The surface this binder covers takes in parts of two helices, some strand and loop, and a stretch near the target's N-terminus. The target is a bacterial DUF5659 domain-containing protein, and the binder is a nanobody. Every structure here is computed, and each outcome is a judgment of that modelled interface, with nothing measured.

Target sequence: MKKNMKTDDEAPASYALSDFYLAAYLIAEGLPLLRLDPAGGSRVLFVLEDSPRREALIQDFYGHRAGVDPLAYKNAIVDLKSLIHGLRRERPRP

Starting nanobody: QVQLVESGGGLVQVGGSLRLSCVVSGSPFYLYRVGWYRQAPGKRREMVADIAGDGSAKYAGSVKGRFTISRDNAKKTSYLQMNNVKPEDTGVYYCRLKIDDDYWGQGTQVTVSS

The predicted pose of the binder on its target:
């Protein structure tokens, strides 16, 4: 059930990105997903909870030094694709 | 659609223990942070504990050392183990799943009697 409830904790800092496979890697490394934003056309913005580890993880990913549990990475890829597909069904393009 | 259902609330004596459960359906649970919050009448809903998909947990100072949050991603369930309960722990306990819009359960009442 959705409600706009006031709480005593602060909203988490967020990090937004458009690279699907980097997003899946960050999720597999434990950064929580906060939301998906449509970004025009078929593009999607992945909004994750930020982490002090984020910059190092990104450097490892693009620097070919990343290690990840292969099943965790596969699951993140499959589930992100499913969420993107669900978003497009709710907001079909004209 | 995403649903959260809390259970396990009830009457517990001061110093006793109680375990709350929150079952989540309609979403890949492991992707999201899940939290437990509580609200006493006339007060703001306050964070008690939360836990990320990888098991890392945070606690409010008032419950640290007495409460333990956990999650079982396979069962899409979060648990709040409440030990050594105090009268100030009385309130409605809600679980929360942080995704696109925050999702909340309907709450389970915990009443600590002396």
């Amino acid at each position: 059930m959705k409600k706009n409830m006031k709480t005593d904790d602060e909203a988490p800092a967020s990090y937004a990105l458009s690279d699907f496979y980097l997003a899946a890697y960050l999720i597999a490394e434990g950064l929580p997903l906060l939301r998906l934003d449509p970004a025009g056309g078929s593009r999607v913005l992945f909004v994750l909870e930020d982490s002090p580890r984020r910059e190092a993880l990104i450097q490892d990913f693009y620097g070919h030094r990343a290690g990840v549990d292969p099943l965790a990475y596969k699951n993140a890829i499959v589930d992100l694709k499913s969420l993107i597909h669900g978003l497009r069904r709710e907001r079909p393009r004209p | 659609q995403v649903q959260l259902v809390e259970s396990g609330g009830g009457l517990v004596q001061v110093g006793g223990s109680l375990r709350l459960s929150c079952v989540v359906s309609g979403s890949p649970f492991y992707l999201y942070r899940v939290g437990w919050y509580r609200q006493a009448p006339g007060k703001r809903r306050e964070m008690v504990a939360d836990i990320a998909g990888d098991g890392s947990a945070k606690y409010a100072g008032s419950v640290k050392g007495r409460f333990t949050i956990s999650r079982d991603n396979a069962k899409k369930t979060s648990y709040l183990q409440m030990n050594n309960v105090k009268p100030e722990d009385t309130g409605v306990y809600y679980c929360r799943l942080k995704i696109d819009d925050d999702y909340w359960g309907q709450g389970t009442q915990v009443t600590v009697s002396s």

Positions are counted straight along each chain, without antibody numbering. Each trial edits the incumbent, the best design so far, and is compared with it.

What does R33L+D102A do in trial 1? The binder's R33, in CDR1, lies against target P32 and forms a salt bridge with target E49. Its D102, in CDR3, only grazes target K2 and K3.

Prediction: The variant comes out behind. Leucine keeps the P32 contact but cannot pair with E49, a plausible cost. A102 has no stable partner, and binder Y30 loses its hydrogen bonds.

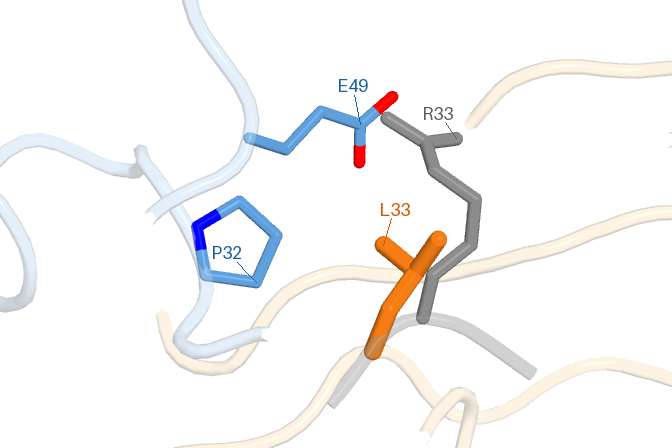
R33L beside target P32 and E49, with the old side chain gray, the new one orange and target residues blue. Here and below, any dashes link polar atoms that lie close in one sampled model; the text goes by what most predictions agree on, which may be fewer bonds.

How does Y30F+L31D fare in trial 2? In CDR1, Y30 hydrogen-bonds to target D79 and the backbone of N75 and A76. Binder L31 rests on target I27 and L33, pairing backbones with the latter.

Prediction: It falls far behind, with no reliable placement on the target. A charge among hydrophobic side chains is probably costly, though the missing tyrosine hydroxyl could also matter.

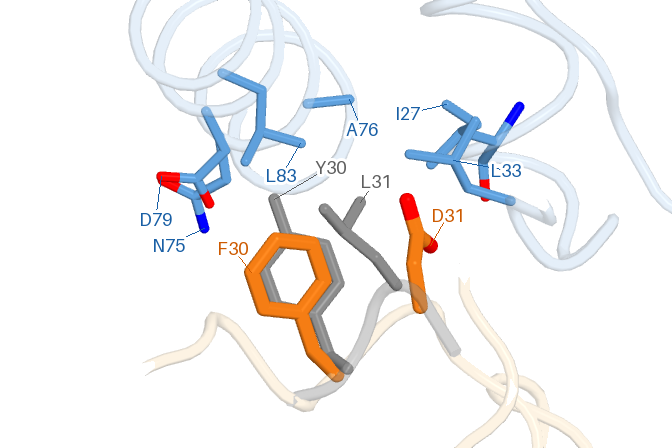
Y30F+L31D laid onto the earlier pose, near target I27, L33 and D79.

What about Y32N+Y103N in trial 3? Binder Y32, in CDR1, leans on target L33, and Y103, in CDR3, on target K2.

Prediction: This pair also lands far behind, and its pose is uncertain. A small polar amide may be poor cover for a leucine, but either edit could be responsible.

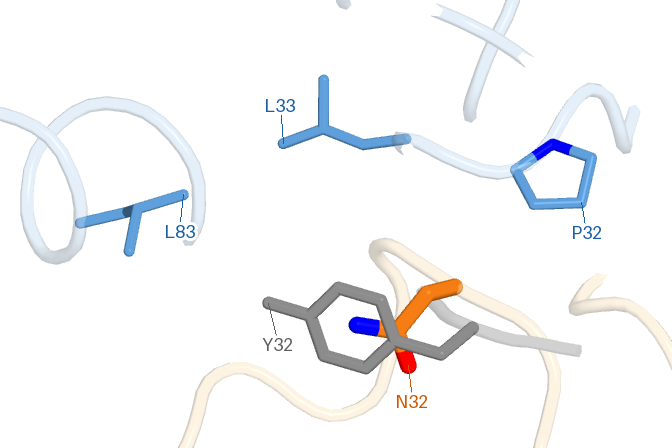
Y32N near target P32, L33 and L83.

Where does I99F+D100E lead in trial 4? In CDR3, I99 only brushes target L33 and L34, while D100 makes a backbone hydrogen bond with L34 and touches target R35.

Prediction: The variant comes out far ahead, and both edits enter the incumbent. F99 lies across target L33, L34 and R35, while E100 keeps the backbone bond. The ring likely fills space that isoleucine leaves open, although the edits are not tested separately.

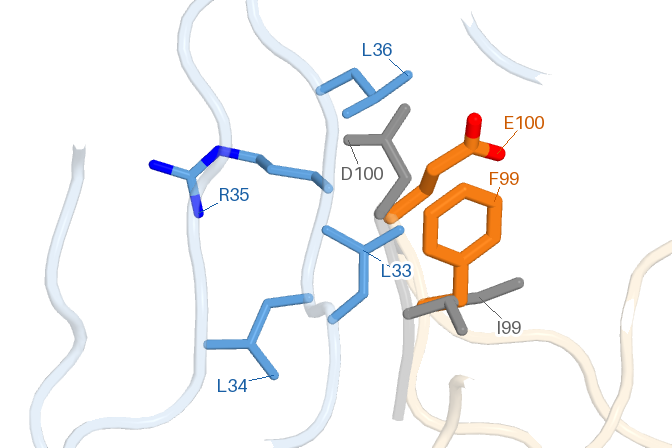
I99F+D100E along target L33, L34, R35 and L36.

What follows from Y32N+E100G in trial 5? Binder Y32 covers target L33, and E100 bonds to the backbone of target L34.

Prediction: It ends far behind, without a dependable pose. Y32N has now featured in two such results, which casts suspicion on it, but a flexible glycine could also loosen the backbone pairing.

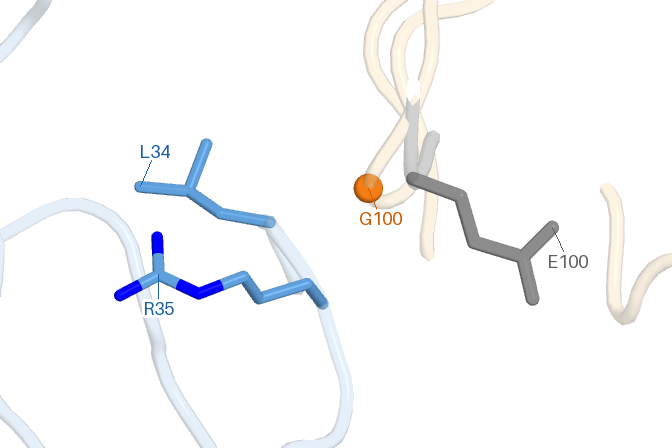
E100G beside target L34 and R35.

How does Y30N+F99I compare in trial 6? Binder Y30 hydrogen-bonds to target N75, A76 and D79, and F99 spans target L33 to R35.

Prediction: The incumbent stays far ahead. N30 scarcely reaches N75 and D79, and I99 again only skims L33 and L34. Both smaller side chains give up contact, so both may contribute.

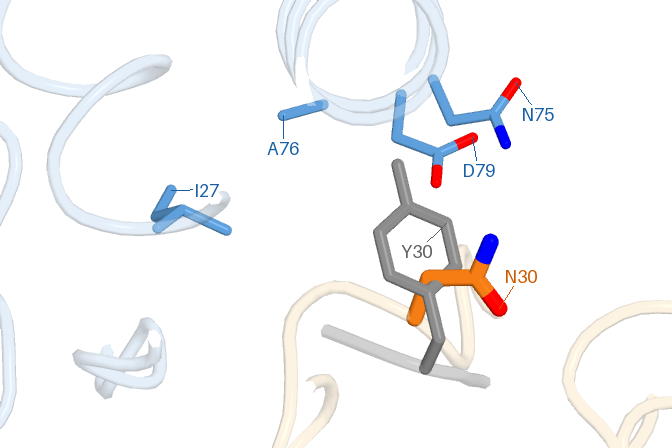
Y30N near target N75, A76 and D79.

What happens with Y32A+F99L in trial 7? Both of the binder's original rings rest on target L33, with F99 also meeting L34 and R35.

Prediction: The two designs come out about level, and the incumbent stays. The pose shifts: A32 makes little contact, while L99 meets target L33, L34 and L83. Binder F29 and Y30 gain backbone hydrogen bonds to target D79. Rearrangement may compensate for these smaller, still nonpolar side chains.

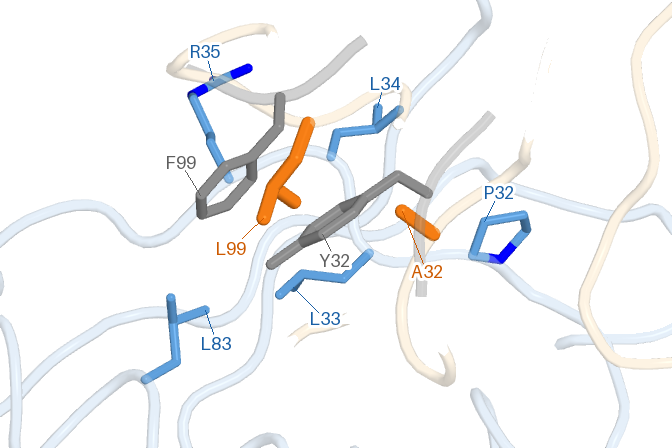
Y32A+F99L near target L33, L34 and L83.

What does P28I+Y30R bring in trial 8? In CDR1, P28 sits against target D79, and Y30 hydrogen-bonds to that residue and the nearby helix backbone.

Prediction: The result is far behind. Yet I28 reaches target D79, S82 and L83, and R30 forms a salt bridge with D79. Binder F99 does lose target L33, but the contacts hardly explain so large a drop.

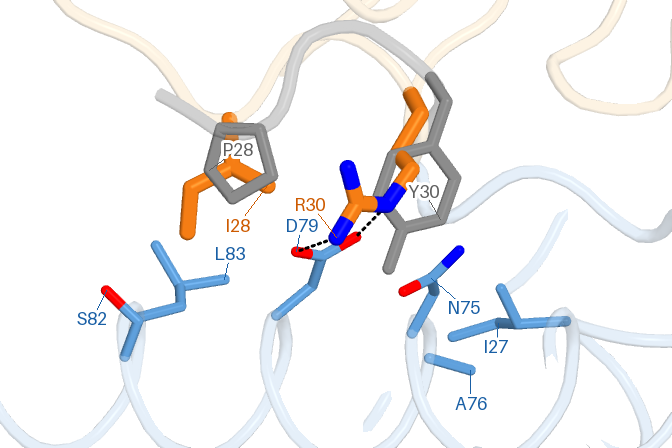
P28I+Y30R near target N75, D79, S82 and L83.

And Y30E+D54E in trial 9? Binder Y30 bonds to target N75, A76 and D79, while D54, in CDR2, just grazes target G30.

Prediction: Far behind is where it ends up, with no trustworthy pose. Glutamate at 30 would bring a negative charge near target D79, making repulsion a reasonable guess.

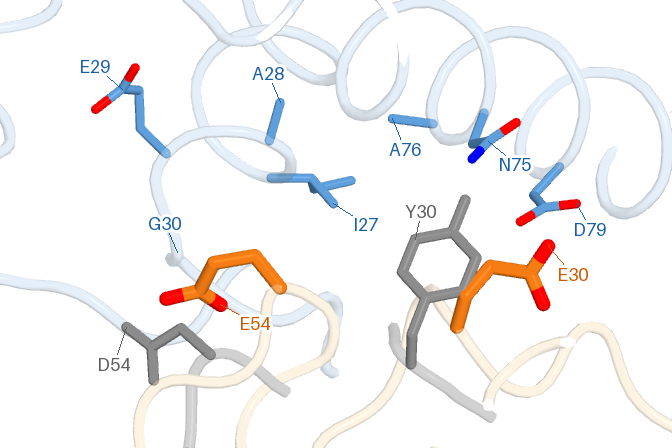
Y30E+D54E near target G30, N75 and D79.

What comes of K58R+D102G in trial 10? Neither the binder's K58, in CDR2, nor its D102 holds a consistent contact with the target.

Prediction: It comes out ahead, and both edits are carried forward. R58 forms a salt bridge with target E49, perhaps helped by arginine's longer reach. G102 stays out of contact, though an effect on the loop's shape remains possible.

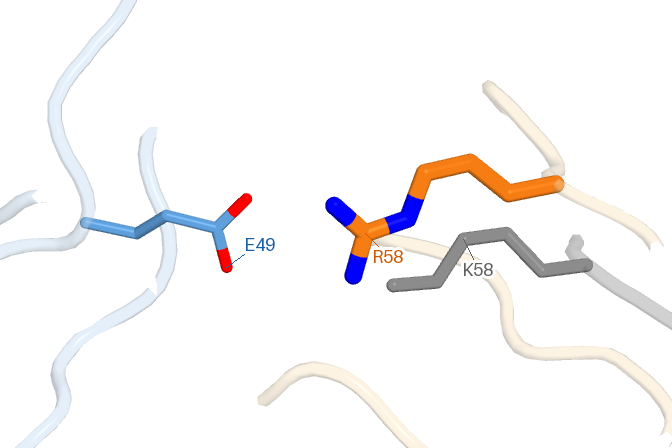
K58R beside target E49.

How does Y30D+Y32W do in trial 11? Binder Y30 engages target N75, A76 and D79, and Y32 lies on target L33.

Prediction: It trails far behind. W32 extends to target L83, but D30 puts like charges together at target D79, and binder F99 loses target L33. The repulsion echoes Y30E, though crowding by tryptophan could contribute.

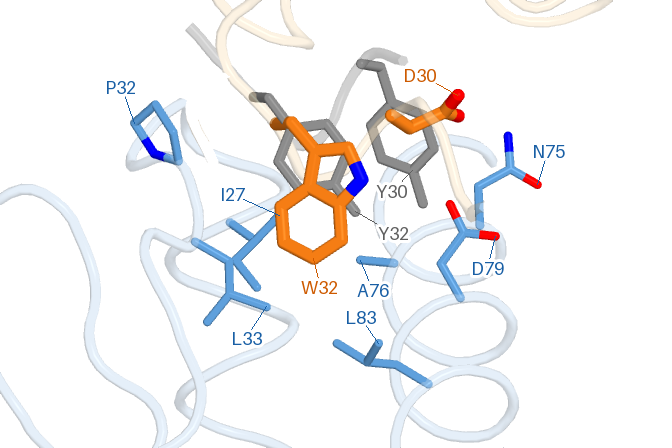
Y30D+Y32W near target L33, D79 and L83.

What is the effect of L31M+Y32F in trial 12? Binder L31 contacts target I27 and L33, including a backbone bond to L33, and Y32 also touches that leucine.

Prediction: The pair moves ahead and joins the incumbent. M31 keeps those contacts and adds target D79 and L80. F32 adds target L83, as do binder P28 and F99, while binder Y30 leaves N75 and A76. A flexible methionine and a ring without a hydroxyl seem to suit this hydrophobic patch together.

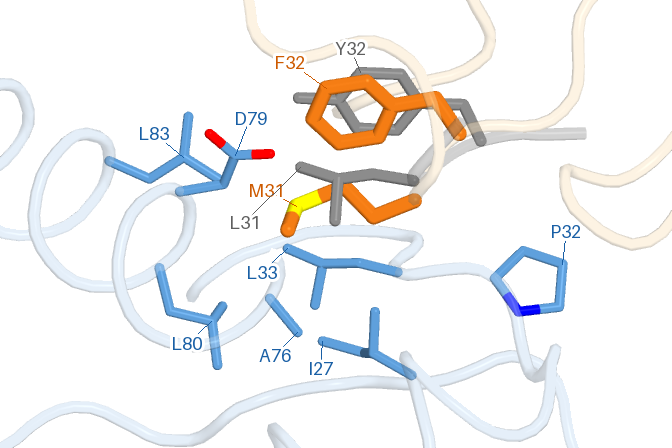
L31M+Y32F among target I27, L33, D79, L80 and L83.

Where does P28F+R96T stand in trial 13? Binder P28 now touches target D79 and L83, while R96, in CDR3, has only a faint contact with target D9.

Prediction: It comes out behind. F28 adds target S82, but T96 has no lasting contact and binder M31 stops nestling against target L33. As with P28I, replacing proline may disturb how CDR1 sits.

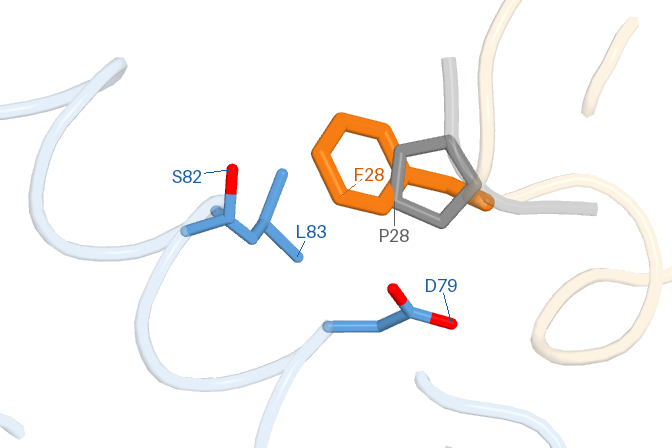
P28F against target D79, S82 and L83.

What does R33N+F99W change in trial 14? Binder R33 touches target P32 and pairs with E49, and F99 covers target L33, L34, R35 and L83.

Prediction: The variant slips behind. N33 offers E49 a hydrogen bond in place of the salt bridge. W99 adds target L36, but binder M31 loses its side-chain contact with target L33, and F32 loses L83. Lost charge pairing and excess bulk are both plausible causes.

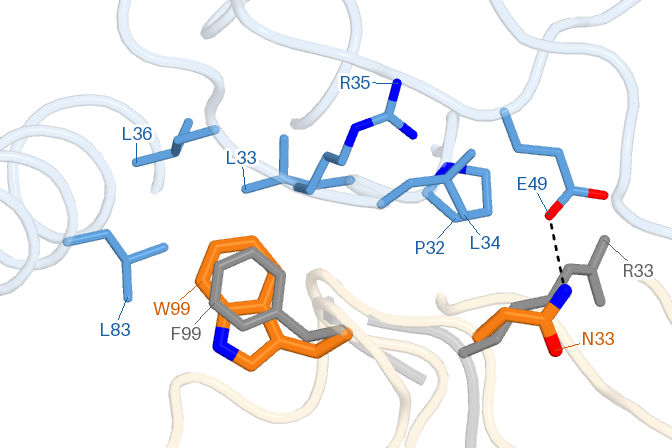
R33N+F99W near target P32, L33, L36 and E49.

What about M31N+E100F in trial 15? Binder M31 fits among target I27, L33, D79 and L80. E100 touches target R35 and bonds to the backbone of L34 and L36.

Prediction: This one drops far behind. N31 retains the backbone bond but otherwise touches only I27. F100 keeps the L34 bond and lies against R35 and L36. Emptying the hydrophobic patch at binder position 31 looks the likelier cause.

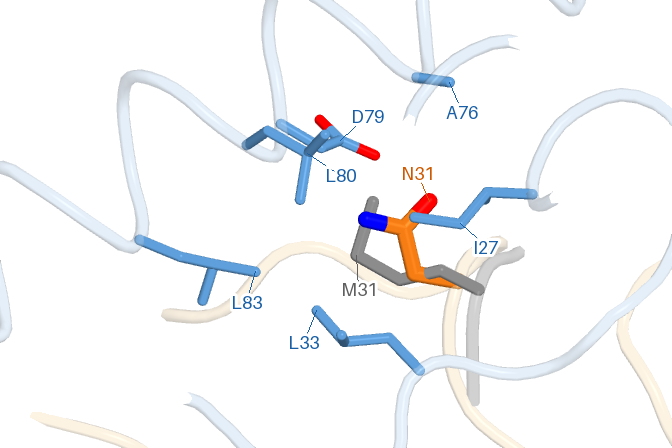
M31N near target I27, L33 and L80.

How does Y30F+R96K fare in trial 16? Binder Y30 now rests on target I27 and bonds to the backbone of A28, while R96 grazes target D9.

Prediction: It runs about even with the incumbent and is not kept. F30 has only slight contact with I27 and A28, and K96 has no steady partner. The hydroxyl seems dispensable here, which points toward L31D in trial 2, although the surrounding residues have since changed.

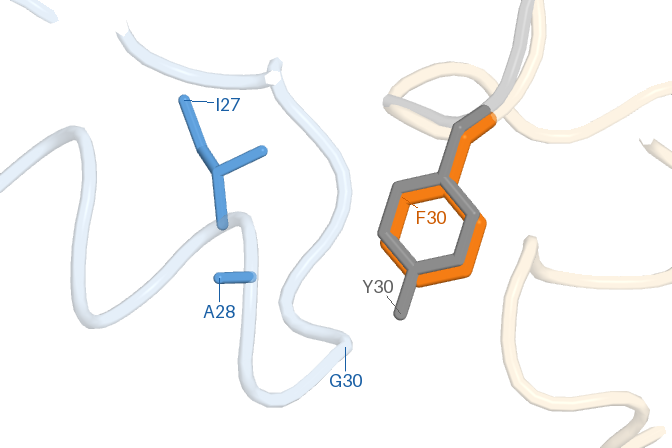
Y30F near target I27, A28 and G30.

What results from M31E+R33N in trial 17? Binder M31 lies among target I27, L33, D79 and L80, and R33 pairs with target E49.

Prediction: The variant finishes far behind. E31 loses side-chain contact with L33 and L80 and brings its charge close to D79, while N33 again only hydrogen-bonds to E49. R33N accompanied a smaller setback before, so glutamate probably adds to the damage.

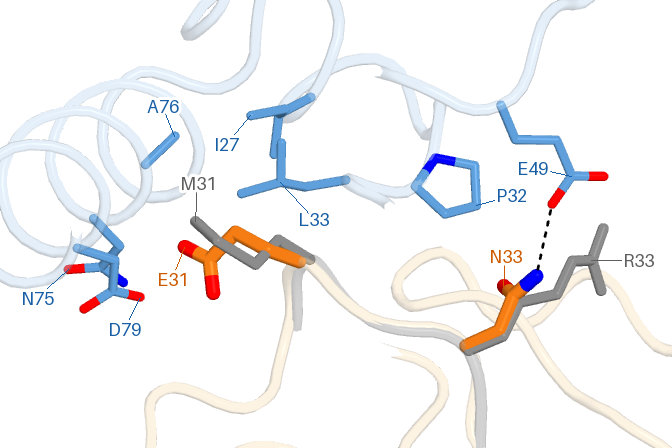
M31E+R33N near target I27, L33, E49 and D79.

What does F99Y+E100D do in trial 18? Binder F99 covers target L33, L34, R35 and L83, and E100 runs along target L34 to L36.

Prediction: Neither design pulls ahead, so the incumbent remains. Y99 keeps the ring's contacts, and D100 keeps just the L34 backbone bond. This suggests that the ring mattered more than the longer acid in trial 4.

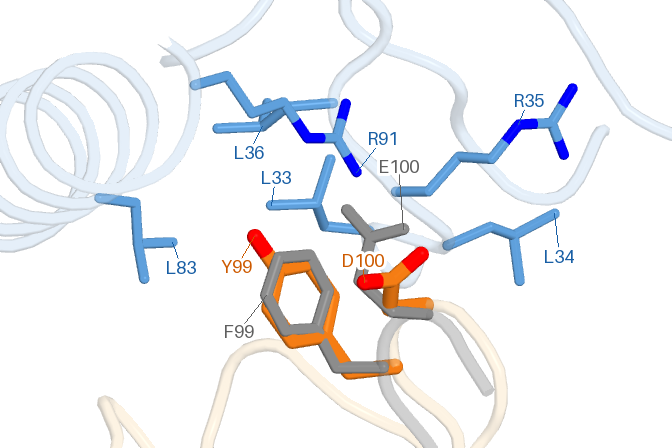
F99Y+E100D near target L33, L34, R35 and L83.

How does R33K+E100T compare in trial 19? Binder R33 meets target P32 and E49, while E100 touches target R35 and bonds to the L34 and L36 backbone.

Prediction: It comes out roughly level and is not adopted. K33 preserves the salt bridge, and T100 the L34 bond, apparently the essentials. Binder R58 loses its own bridge to E49 without evident cost, so that second pairing may be optional.

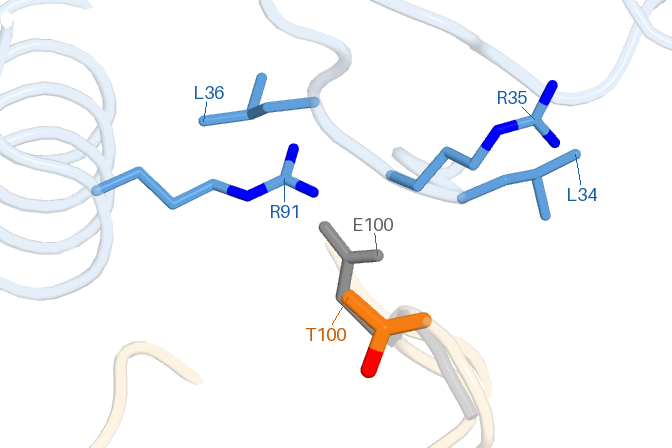
E100T near target L34, R35 and L36.

The best design overall is the one from trial 12, carrying L31M+Y32F+K58R+I99F+D100E+D102G. It comes out far ahead of the start in the prediction, with a confidently modelled interface.

Final nanobody: QVQLVESGGGLVQVGGSLRLSCVVSGSPFYMFRVGWYRQAPGKRREMVADIAGDGSARYAGSVKGRFTISRDNAKKTSYLQMNNVKPEDTGVYYCRLKFEDGYWGQGTQVTVSS

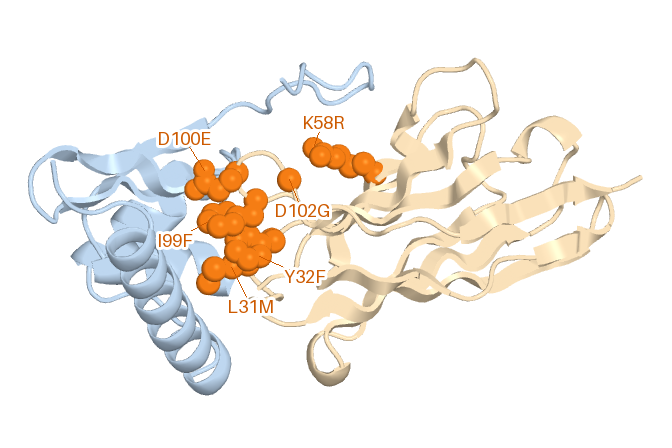
The final complex, with the target pale blue, the binder pale orange and the changed side chains as orange spheres.

What does this target want from a binder? The predictions favor nonpolar cover for its I27, L33, L80 and L83, supplied by methionine at binder position 31, phenylalanine at 32, and phenylalanine or tyrosine at 99. They favor backbone hydrogen bonds from binder 31 to target L33 and from binder 100 to target L34, with glutamate, aspartate or threonine all workable at 100. Target E49 is best met by arginine or lysine at binder 33, perhaps supported by arginine at 58. The better designs also keep proline at 28 and an aromatic ring at 30.

The predictions disfavor acids at binder 30 or 31, near target D79, as well as asparagine at 30 to 32 and loss of the positive charge at 33. Larger side chains at 28, or tryptophan at 32 or 99, add contacts but appear only in designs that fall behind. Because every trial pairs two edits, these preferences remain inferences about modelled binding.